The starting design was a minibinder of 91 residues for which the model found no confident placement on its target, a putative crossover junction endodeoxyribonuclease from a viral metagenome. All structures and binding outcomes here were predicted by computation, and none was measured in an assay.

Target sequence: MNILSFDPALTTGWASLWHEMGEPIHIVSSGSFTLAKAGFGERMWDFSLRVGDLIILLKPTFVIAEEVTFAAKKGNHQVRRLHSGLRAIIALQTWKRRGMEANFMAASSARKTIGVGGGASKDEVAQHLKSMGLVEEQPVDWGNDNISDAIALGVALIKEIERDK

Starting binder sequence: SRAIERQLRKAEDFLTEEQVEALAEFVRKNGIDAKKLAFMVHQLRQIAKYYEYESLEELEEDLEDLAEDEEAFEEFLRDGGGRGLDRDFDR

In silico complex, binder last:
Amino acid sequence: MNILSFDPALTTGWASLWHEMGEPIHIVSSGSFTLAKAGFGERMWDFSLRVGDLIILLKPTFVIAEEVTFAAKKGNHQVRRLHSGLRAIIALQTWKRRGMEANFMAASSARKTIGVGGGASKDEVAQHLKSMGLVEEQPVDWGNDNISDAIALGVALIKEIERDK
Amino acid sequence: SRAIERQLRKAEDFLTEEQVEALAEFVRKNGIDAKKLAFMVHQLRQIAKYYEYESLEELEEDLEDLAEDEEAFEEFLRDGGGRGLDRDFDR
């Protein structure tokens, strides 16, 4: 199976994972991109192109993105609009390119599934992921927590799929 | 205070030096404890994923709003936020 995972934000982390039963999980590639300061429509168009290009290139079996819930009742309208827009684009591009629904998972659920605490630092998450015997087909920038968070989501989805078998 | 310093260092990951200094000043002026600061840093990290402050005054308005949002703070604590800060091991 091939997983494409996203940590959507102004700086979006992504990772492409490969896994077959009985094999170690491979990190095929990973990266991040930043949406330039621009109006909302221009940012959505830029994000849509980048997400679409990745899905076309990588042809994932599954797409997953982080589910984020804002705890504060008072919210900046721009924050909510951007948050919802980025996730809507991932869902739209996944449907358009692969004919499937994108998956969404809370970061706390992903961390629990891979065996770290919800309050873990970025270094602790990255260290734990490294300890799982992941195969890096391309160098991973473990210092970039957007990438580490995307990898964590993808690994968590693989673990849940295997557990359900 | 060491717990406060740890939270301010976490904020350096997504705030500018000037913004962290503004947060530190707000903490000192308003007597913000480590648990409340952990909540505020958590919320600021989520906001920073989607929004870039245009001025320190804009940031300070959000700091005031976050500090006063008791419902969101209580929800953060119920979700296990601020764990390990209940006991003060260093003074």
């Amino acid at each position: 199976m091939n997983i494409l995972s996203f940590d959507p934000a102004l700086t979006t982390g992504w990772a492409s994972l490969w896994h077959e039963m009985g094999e170690p999980i491979h990190i095929v590639s990973s990266g991040s991109f930043t949406l330039a300061k621009a109006g909302f429509g221009e940012r959505m168009w830029d994000f849509s192109l980048r997400v679409g290009d990745l899905i076309i290139l990588l042809k994932p079996t599954f797409v997953i993105a982080e589910e984020v819930t804002f705890a504060a009742k008072k919210g900046n309208h721009q924050v909510r609009r951007l948050h919802s827009g980025l996730r809507a684009i991932i869902a739209l591009q996944t449907w358009k390119r692969r004919g499937m629904e994108a998956n969404f998972m809370a970061a706390s659920s992903a961390r629990k599934t891979i065996g770290v605490g919800g309050g873990a630092s970025k270094d602790e998450v990255a260290q734990h992921l490294k300890s799982m015997g992941l195969v890096e087909e391309q160098p991973v920038d473990w210092g970039n927590d957007n990438i580490s968070d995307a990898i964590a989501l993808g690994v968590a989805l693989i673990k849940e799929i295997e557990r359900d078998k | 205070s060491r717990a406060i310093e740890r939270q301010l260092r976490k904020a350096e990951d997504f705030l500018t030096e000037e913004q962290v200094e503004a947060l530190a000043e707000f903490v000192r002026k308003n007597g913000i404890d480590a648990k409340k600061l952990a909540f505020m840093v958590h919320q600021l990290r989520q906001i920073a994923k989607y929004y870039e402050y245009e001025s320190l005054e804009e940031l300070e308005e959000d700091l005031e709003d976050l500090a006063e949002d008791e419902e969101a703070f209580e929800e953060f604590l119920r979700d296990g936020g601020g764990r390990g800060l209940d006991r003060d091991f260093d003074r």

Each candidate was made by swapping binder residues in the current lead, initially the starting design, and was compared with that lead.

## Candidate 1

The variant with K to L at position 49 and Y to W at position 50 was expected to bind more weakly than the current lead. These swaps in helix 3 removed a charge and enlarged an aromatic ring, but neither design settled on the target, so no contact explained the decline.

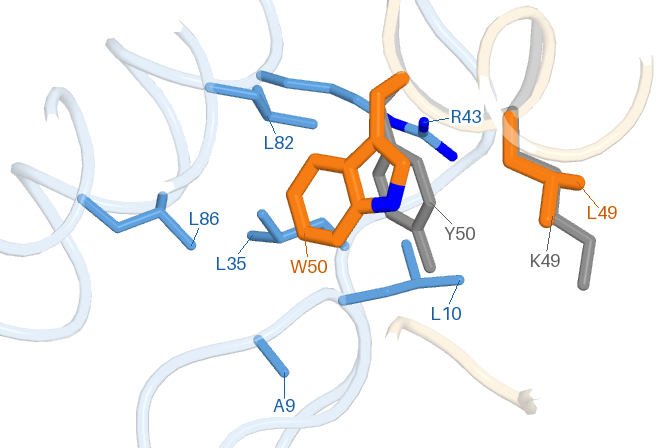
K to L at 49 and Y to W at 50 (old side chains gray, new orange), with the old binder overlaid on the new pose near target A9, L10, L82 and L86 (blue). The close-ups each come from a single predicted structure, whose polar contacts are dashed; the text counts only contacts that most of the models share.

## Candidate 2

Y to T at position 50 made the binder a poorer predicted partner. The placement remained uncertain, but this lone swap suggested that a short hydroxyl-bearing side chain could not replace tyrosine.

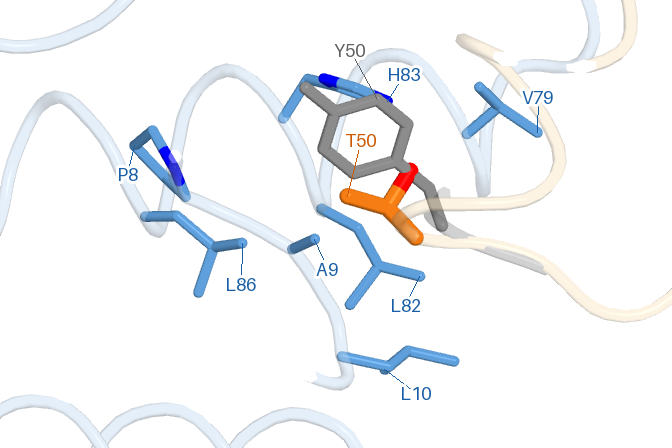
Y to T at 50, with target P8, A9, L82 and H83.

## Candidate 3

Judged against the current lead, Y to M at position 50 with L to F at position 66 diminished predicted binding. Helix 3 lost a ring and helix 4 gained one, with no reliable pose to reveal which mattered.

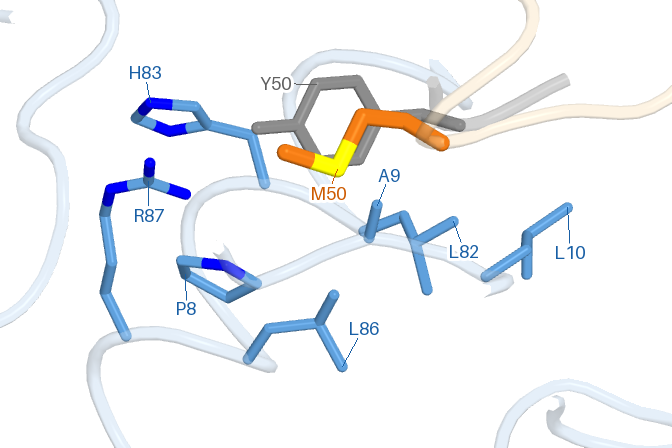
Y to M at 50, with target P8, L82, H83 and L86.

## Candidate 4

D to N at position 69 left modelled binding about where it was. Neutralizing this loop residue did not define an interface, and the swap was not kept.

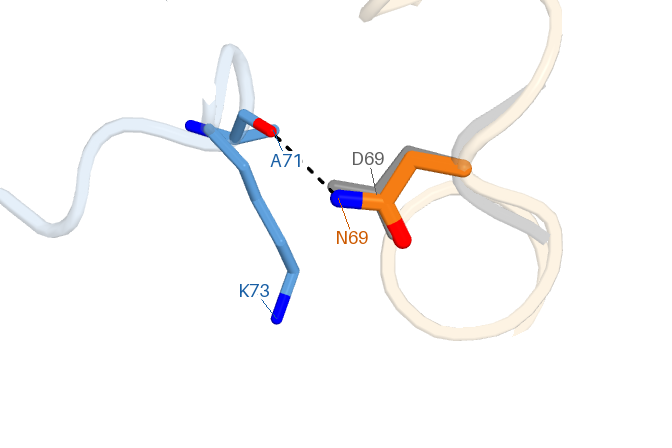
D to N at 69, with the old binder overlaid on the new pose near target A71 and K73.

## Candidate 5

Modelling Y to E at position 50 with D to E at position 69 suggested poorer binding. One swap replaced a ring with an acid and the other lengthened an existing acid. The binder still lacked a dependable position.

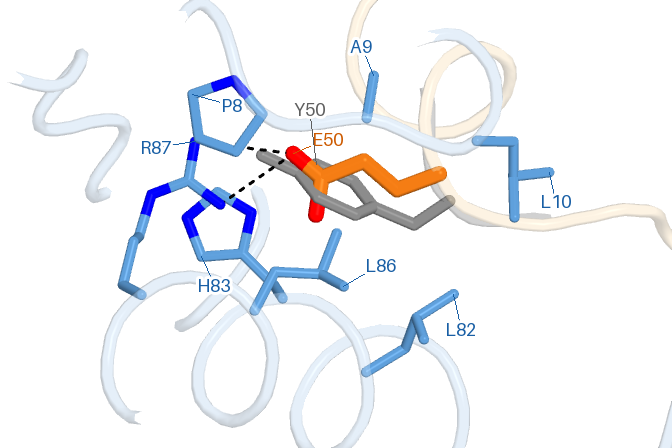
Y to E at 50, with target P8, H83, L86 and R87.

## Candidate 6

I to W at position 47 with K to R at position 49 was a predicted gain for binding, and this candidate became the current lead. A confident pose emerged, with helix 3 against the target. Binder W47 lay against target F70, A72, N76 and V79. Binder R49 formed salt bridges with target D7 and E66, rested on A9 and made a backbone-to-backbone hydrogen bond with L10.

Tryptophan offers a broad surface for packing, and arginine's guanidinium group can span neighbouring carboxylates. Both plausibly helped, although neither swap was tested alone.

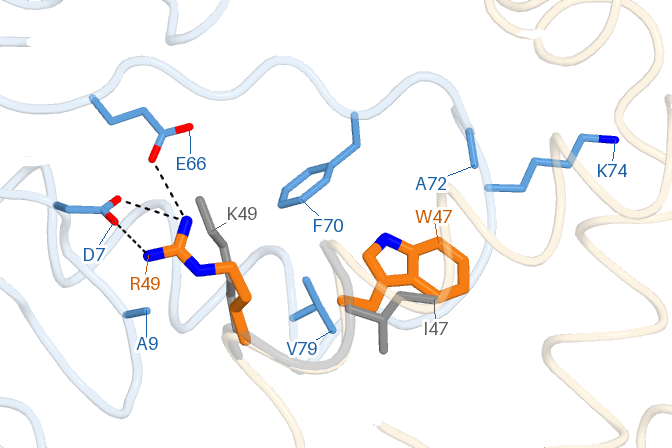
I to W at 47 and K to R at 49, with target D7, E66, F70 and V79.

## Candidate 7

The variant with Q to A at position 46 and W to L at position 47 was expected to bind more weakly. Binder Q46 and W47 had both leaned on target F70, and with smaller side chains the pose became uncertain. Reduced packing was a likely cause, though either swap could have been responsible.

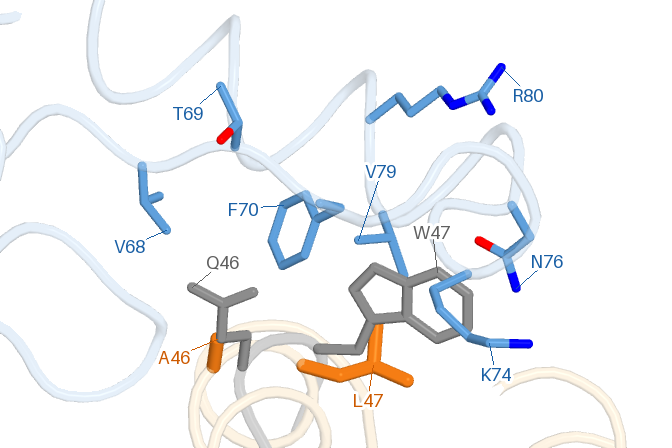
Q to A at 46 and W to L at 47, with target T69, F70, N76 and V79.

## Candidate 8

G to D at position 84 made no appreciable difference to predicted binding. Neither residue at this helix 6 position touched the target consistently, and the current lead stood.

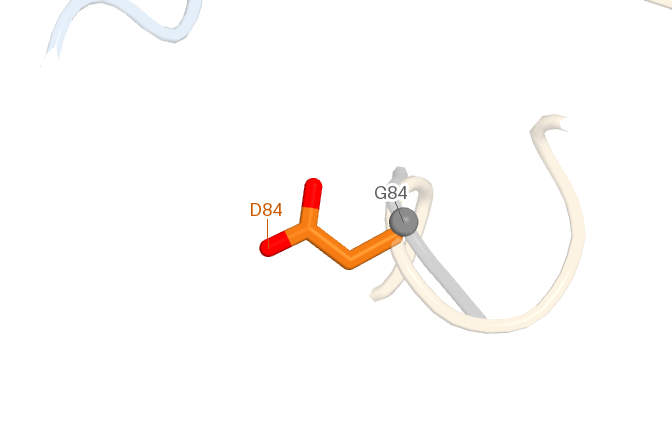
G to D at 84, with no target residue near enough to draw.

## Candidate 9

Against the current lead, R to S at position 49 with D to Y at position 62 sharply diminished predicted binding, and the binder lost its defined placement. Serine lacked the charge and reach that had paired binder R49 with target D7 and E66. Binder D62, in helix 4, had been hydrogen-bonded to target N76, so its replacement may also have contributed.

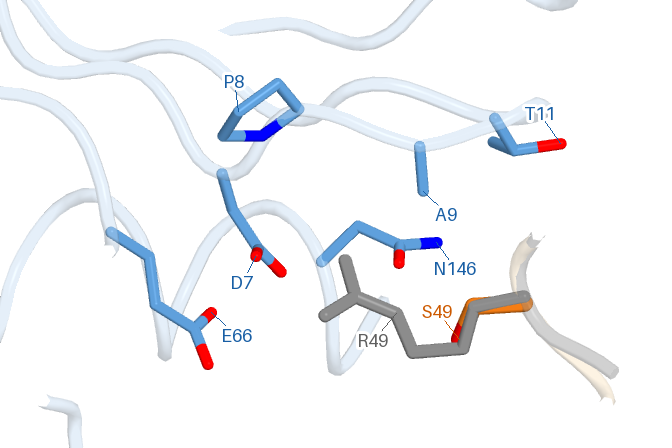
R to S at 49, with target D7, A9 and E66.

## Candidate 10

R to K at position 49 with A to D at position 72 impaired modelled binding. Binder K49 kept the backbone bond to target L10 but lost the salt bridges and the packing on A9, suggesting that positive charge alone was insufficient.

The helix 5 swap complicated that reading. Binder A72 had grazed target A71 and A72, whereas D72 grazed K73 and K74. The pose shifted, binder W47 traded target A72 for G75, and binder Q43 lost its hydrogen bond to the backbone of target A72.

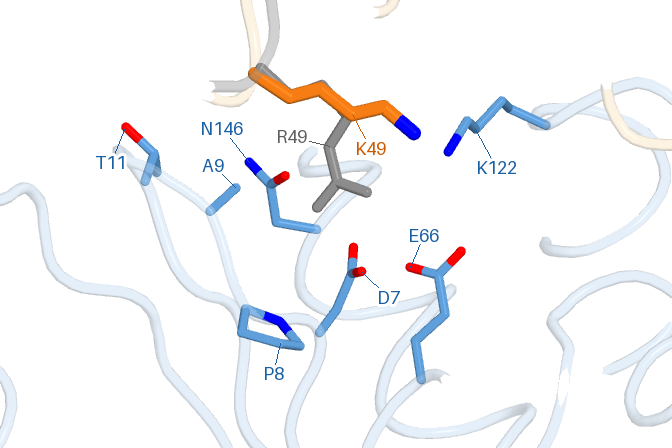
R to K at 49, with target D7, A9 and E66.

## Candidate 11

Modelling Y to H at position 50 with D to N at position 62 suggested far poorer binding, with no trustworthy pose. In the current lead, binder Y50 hydrogen-bonded to the backbone of target P8 and nestled among A9, F70, V79, L82, H83 and L86. The smaller, more polar histidine probably filled this site poorly, although the bond from binder D62 to target N76 may also have suffered.

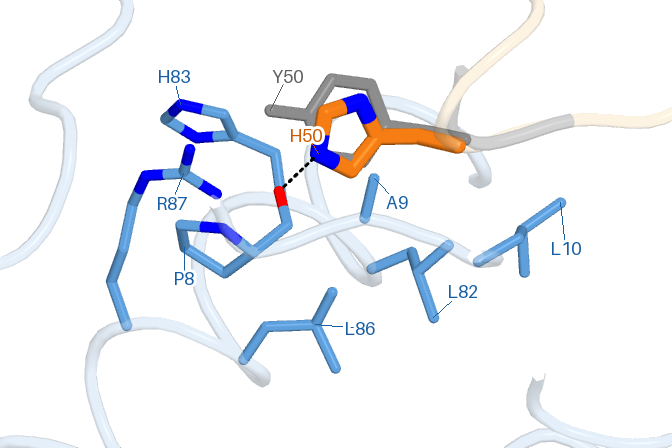
Y to H at 50, with target P8, L82, H83 and L86.

## Candidate 12

Y to D at position 50 was a large predicted loss for binding, and this swap alone unsettled the pose. A short, charged side chain presumably could neither fill the largely nonpolar pocket nor reach the backbone of target P8.

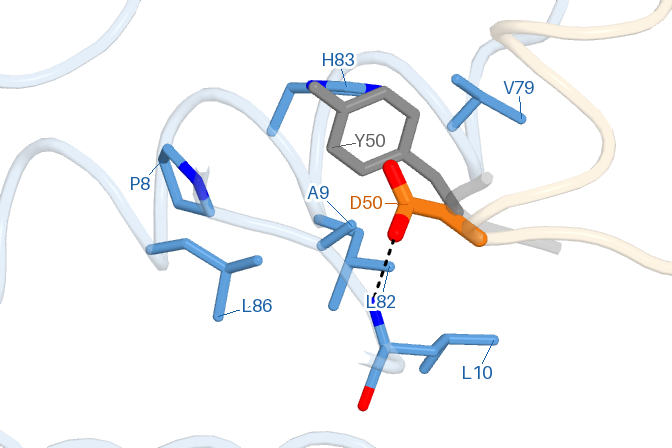
Y to D at 50, with target P8, V79, L82 and L86.

## Candidate 13

The variant with Y to M at position 50 and D to V at position 62 was expected to bind more weakly, and its placement was unreliable. Methionine was hydrophobic but lacked tyrosine's ring and hydroxyl, while valine's side chain could not hydrogen-bond to target N76. The decline was milder than with histidine or aspartate at 50, perhaps because methionine better suited the pocket, though the accompanying swaps differed.

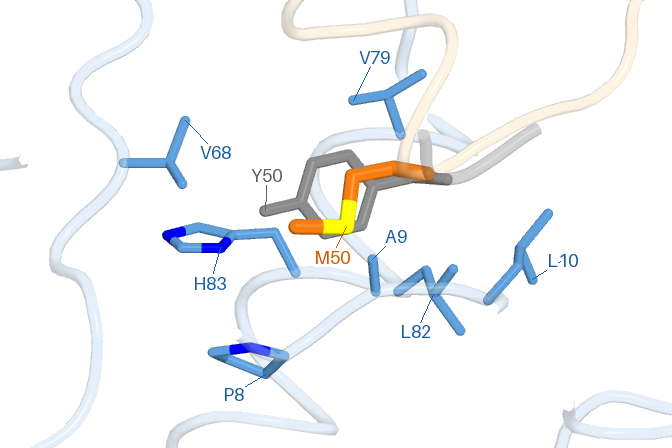
Y to M at 50, with target P8, V79, L82 and H83.

## Candidate 14

Y to H at position 50 with R to Q at position 83 made predicted binding far worse and left no settled pose. Binder R83, in helix 6, had only brushed target G119, so the loss of Y50's packing and hydrogen bond was the likelier cause.

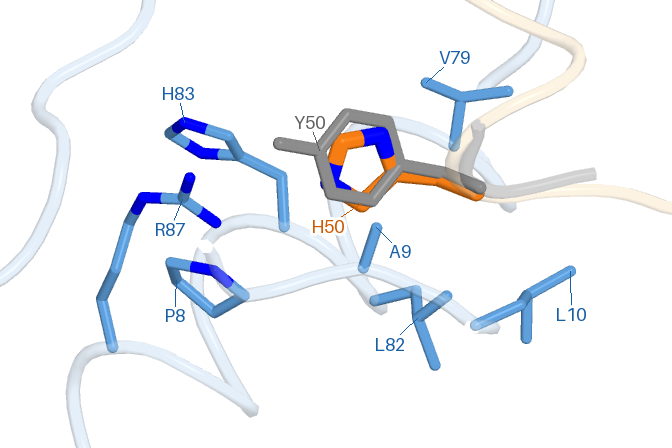
Y to H at 50, with target P8, L82, H83 and R87.

## Candidate 15

Judged against the current lead, Q to F at position 43 greatly improved predicted binding, and the swap was carried forward. In helix 3, binder Q43 had packed against target F70 and A72 and hydrogen-bonded to the backbone of A71 and A72. F43 gave up those bonds and lay against F70, A71 and K74.

The pose shifted with it. Binder Q46 moved from target F70 to A71, while binder W47 left F70 and A72, settled against K74 and hydrogen-bonded to the backbone of A71. An aromatic face apparently suited this patch better than an amide, though the rearrangement may have supplied part of the benefit.

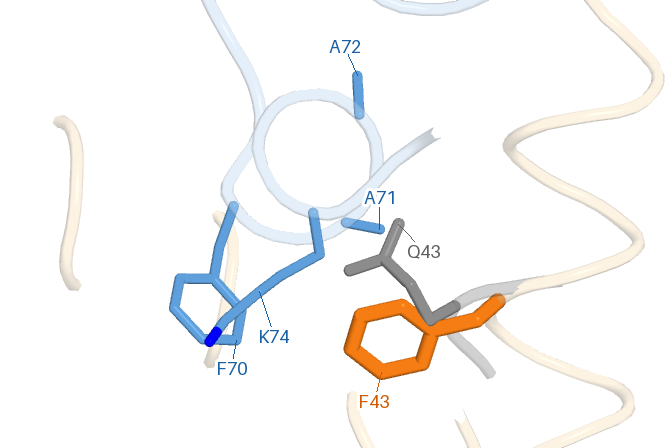
Q to F at 43, with target F70, A71, A72 and K74.

## Candidate 16

Q to E at position 46 with G to D at position 84 improved modelled binding, and both swaps entered the current lead. Binder Q46 had simply rested on target A71. E46 hydrogen-bonded to T69 and packed against T69, A71 and A72, despite lying near the like-charged target E66. Binder R49 also gained a hydrogen bond to the backbone of target P8.

D84 again made no lasting contact. Since that swap had been neutral in an earlier lead, E46 was the probable source of the gain.

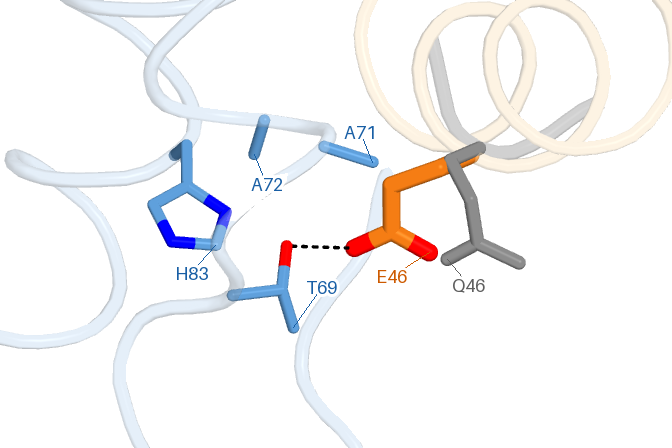
Q to E at 46, with target T69, A71, A72 and H83.

## Candidate 17

Modelling E to W at position 46 with Y to K at position 51 suggested far poorer binding, and neither swap was kept. Binder W46 lay against target A71, A72, V79 and H83 but lost the hydrogen bond to T69. In the adjoining binder loop, K51 retained Y51's contact with target Q78 and added V79.

Binder E54 gained a salt bridge with target K37, but binder D69 lost its bridge to K74, and binder W47 and R49 lost their bonds to the backbones of target A71 and P8, respectively. The new packing apparently did not compensate, although the two swaps could not be separated.

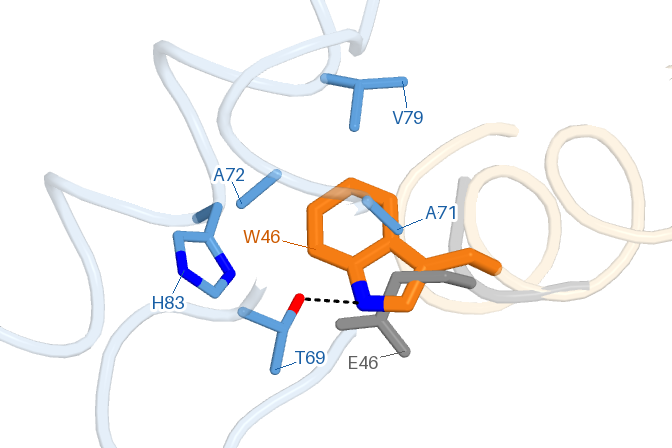
E to W at 46, with target T69, A71, V79 and H83.

## What the predictions favored

Candidate 16 was the best design, with a confidently modelled interface and far better predicted binding than the start. It carried F43, E46, W47, R49 and D84.

Final binder sequence: SRAIERQLRKAEDFLTEEQVEALAEFVRKNGIDAKKLAFMVHFLREWARYYEYESLEELEEDLEDLAEDEEAFEEFLRDGGGRDLDRDFDR

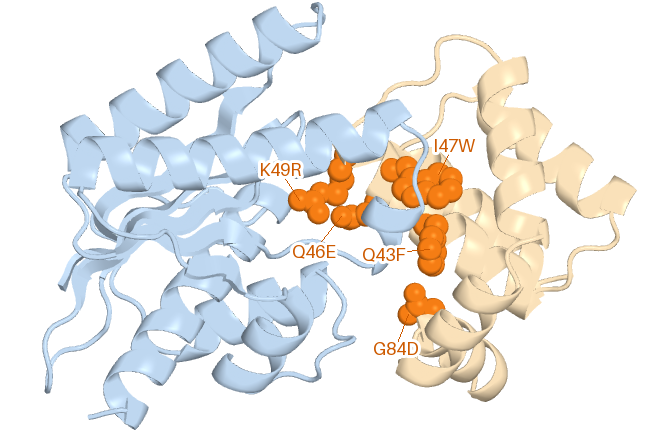
The final complex, with the target pale blue, the binder pale orange and the changed side chains as orange spheres.

The predictions favored an interface carried by binder helix 3. Position 43 suited phenylalanine against target F70, A71 and K74, and position 47 suited tryptophan against K74, G75 and V79. Position 46 favored glutamate bonded to target T69, and position 49 favored arginine paired with target D7 and E66. Position 50 called for tyrosine, which finally packed among target A9, V79, L82, H83 and L86 and hydrogen-bonded to H83, R87 and the backbone of P8. Around this core, binder Y51 met target Q78, binder D62 bonded to N76, binder D69 and A72 engaged K74, and binder E75 rested on F70.

The clearest change to avoid was replacing Y50, since every candidate that did so had weaker predicted binding. On evidence from paired swaps only, the predictions also argued against replacing R49 or D62, shrinking W47, or putting tryptophan at 46 together with lysine at 51.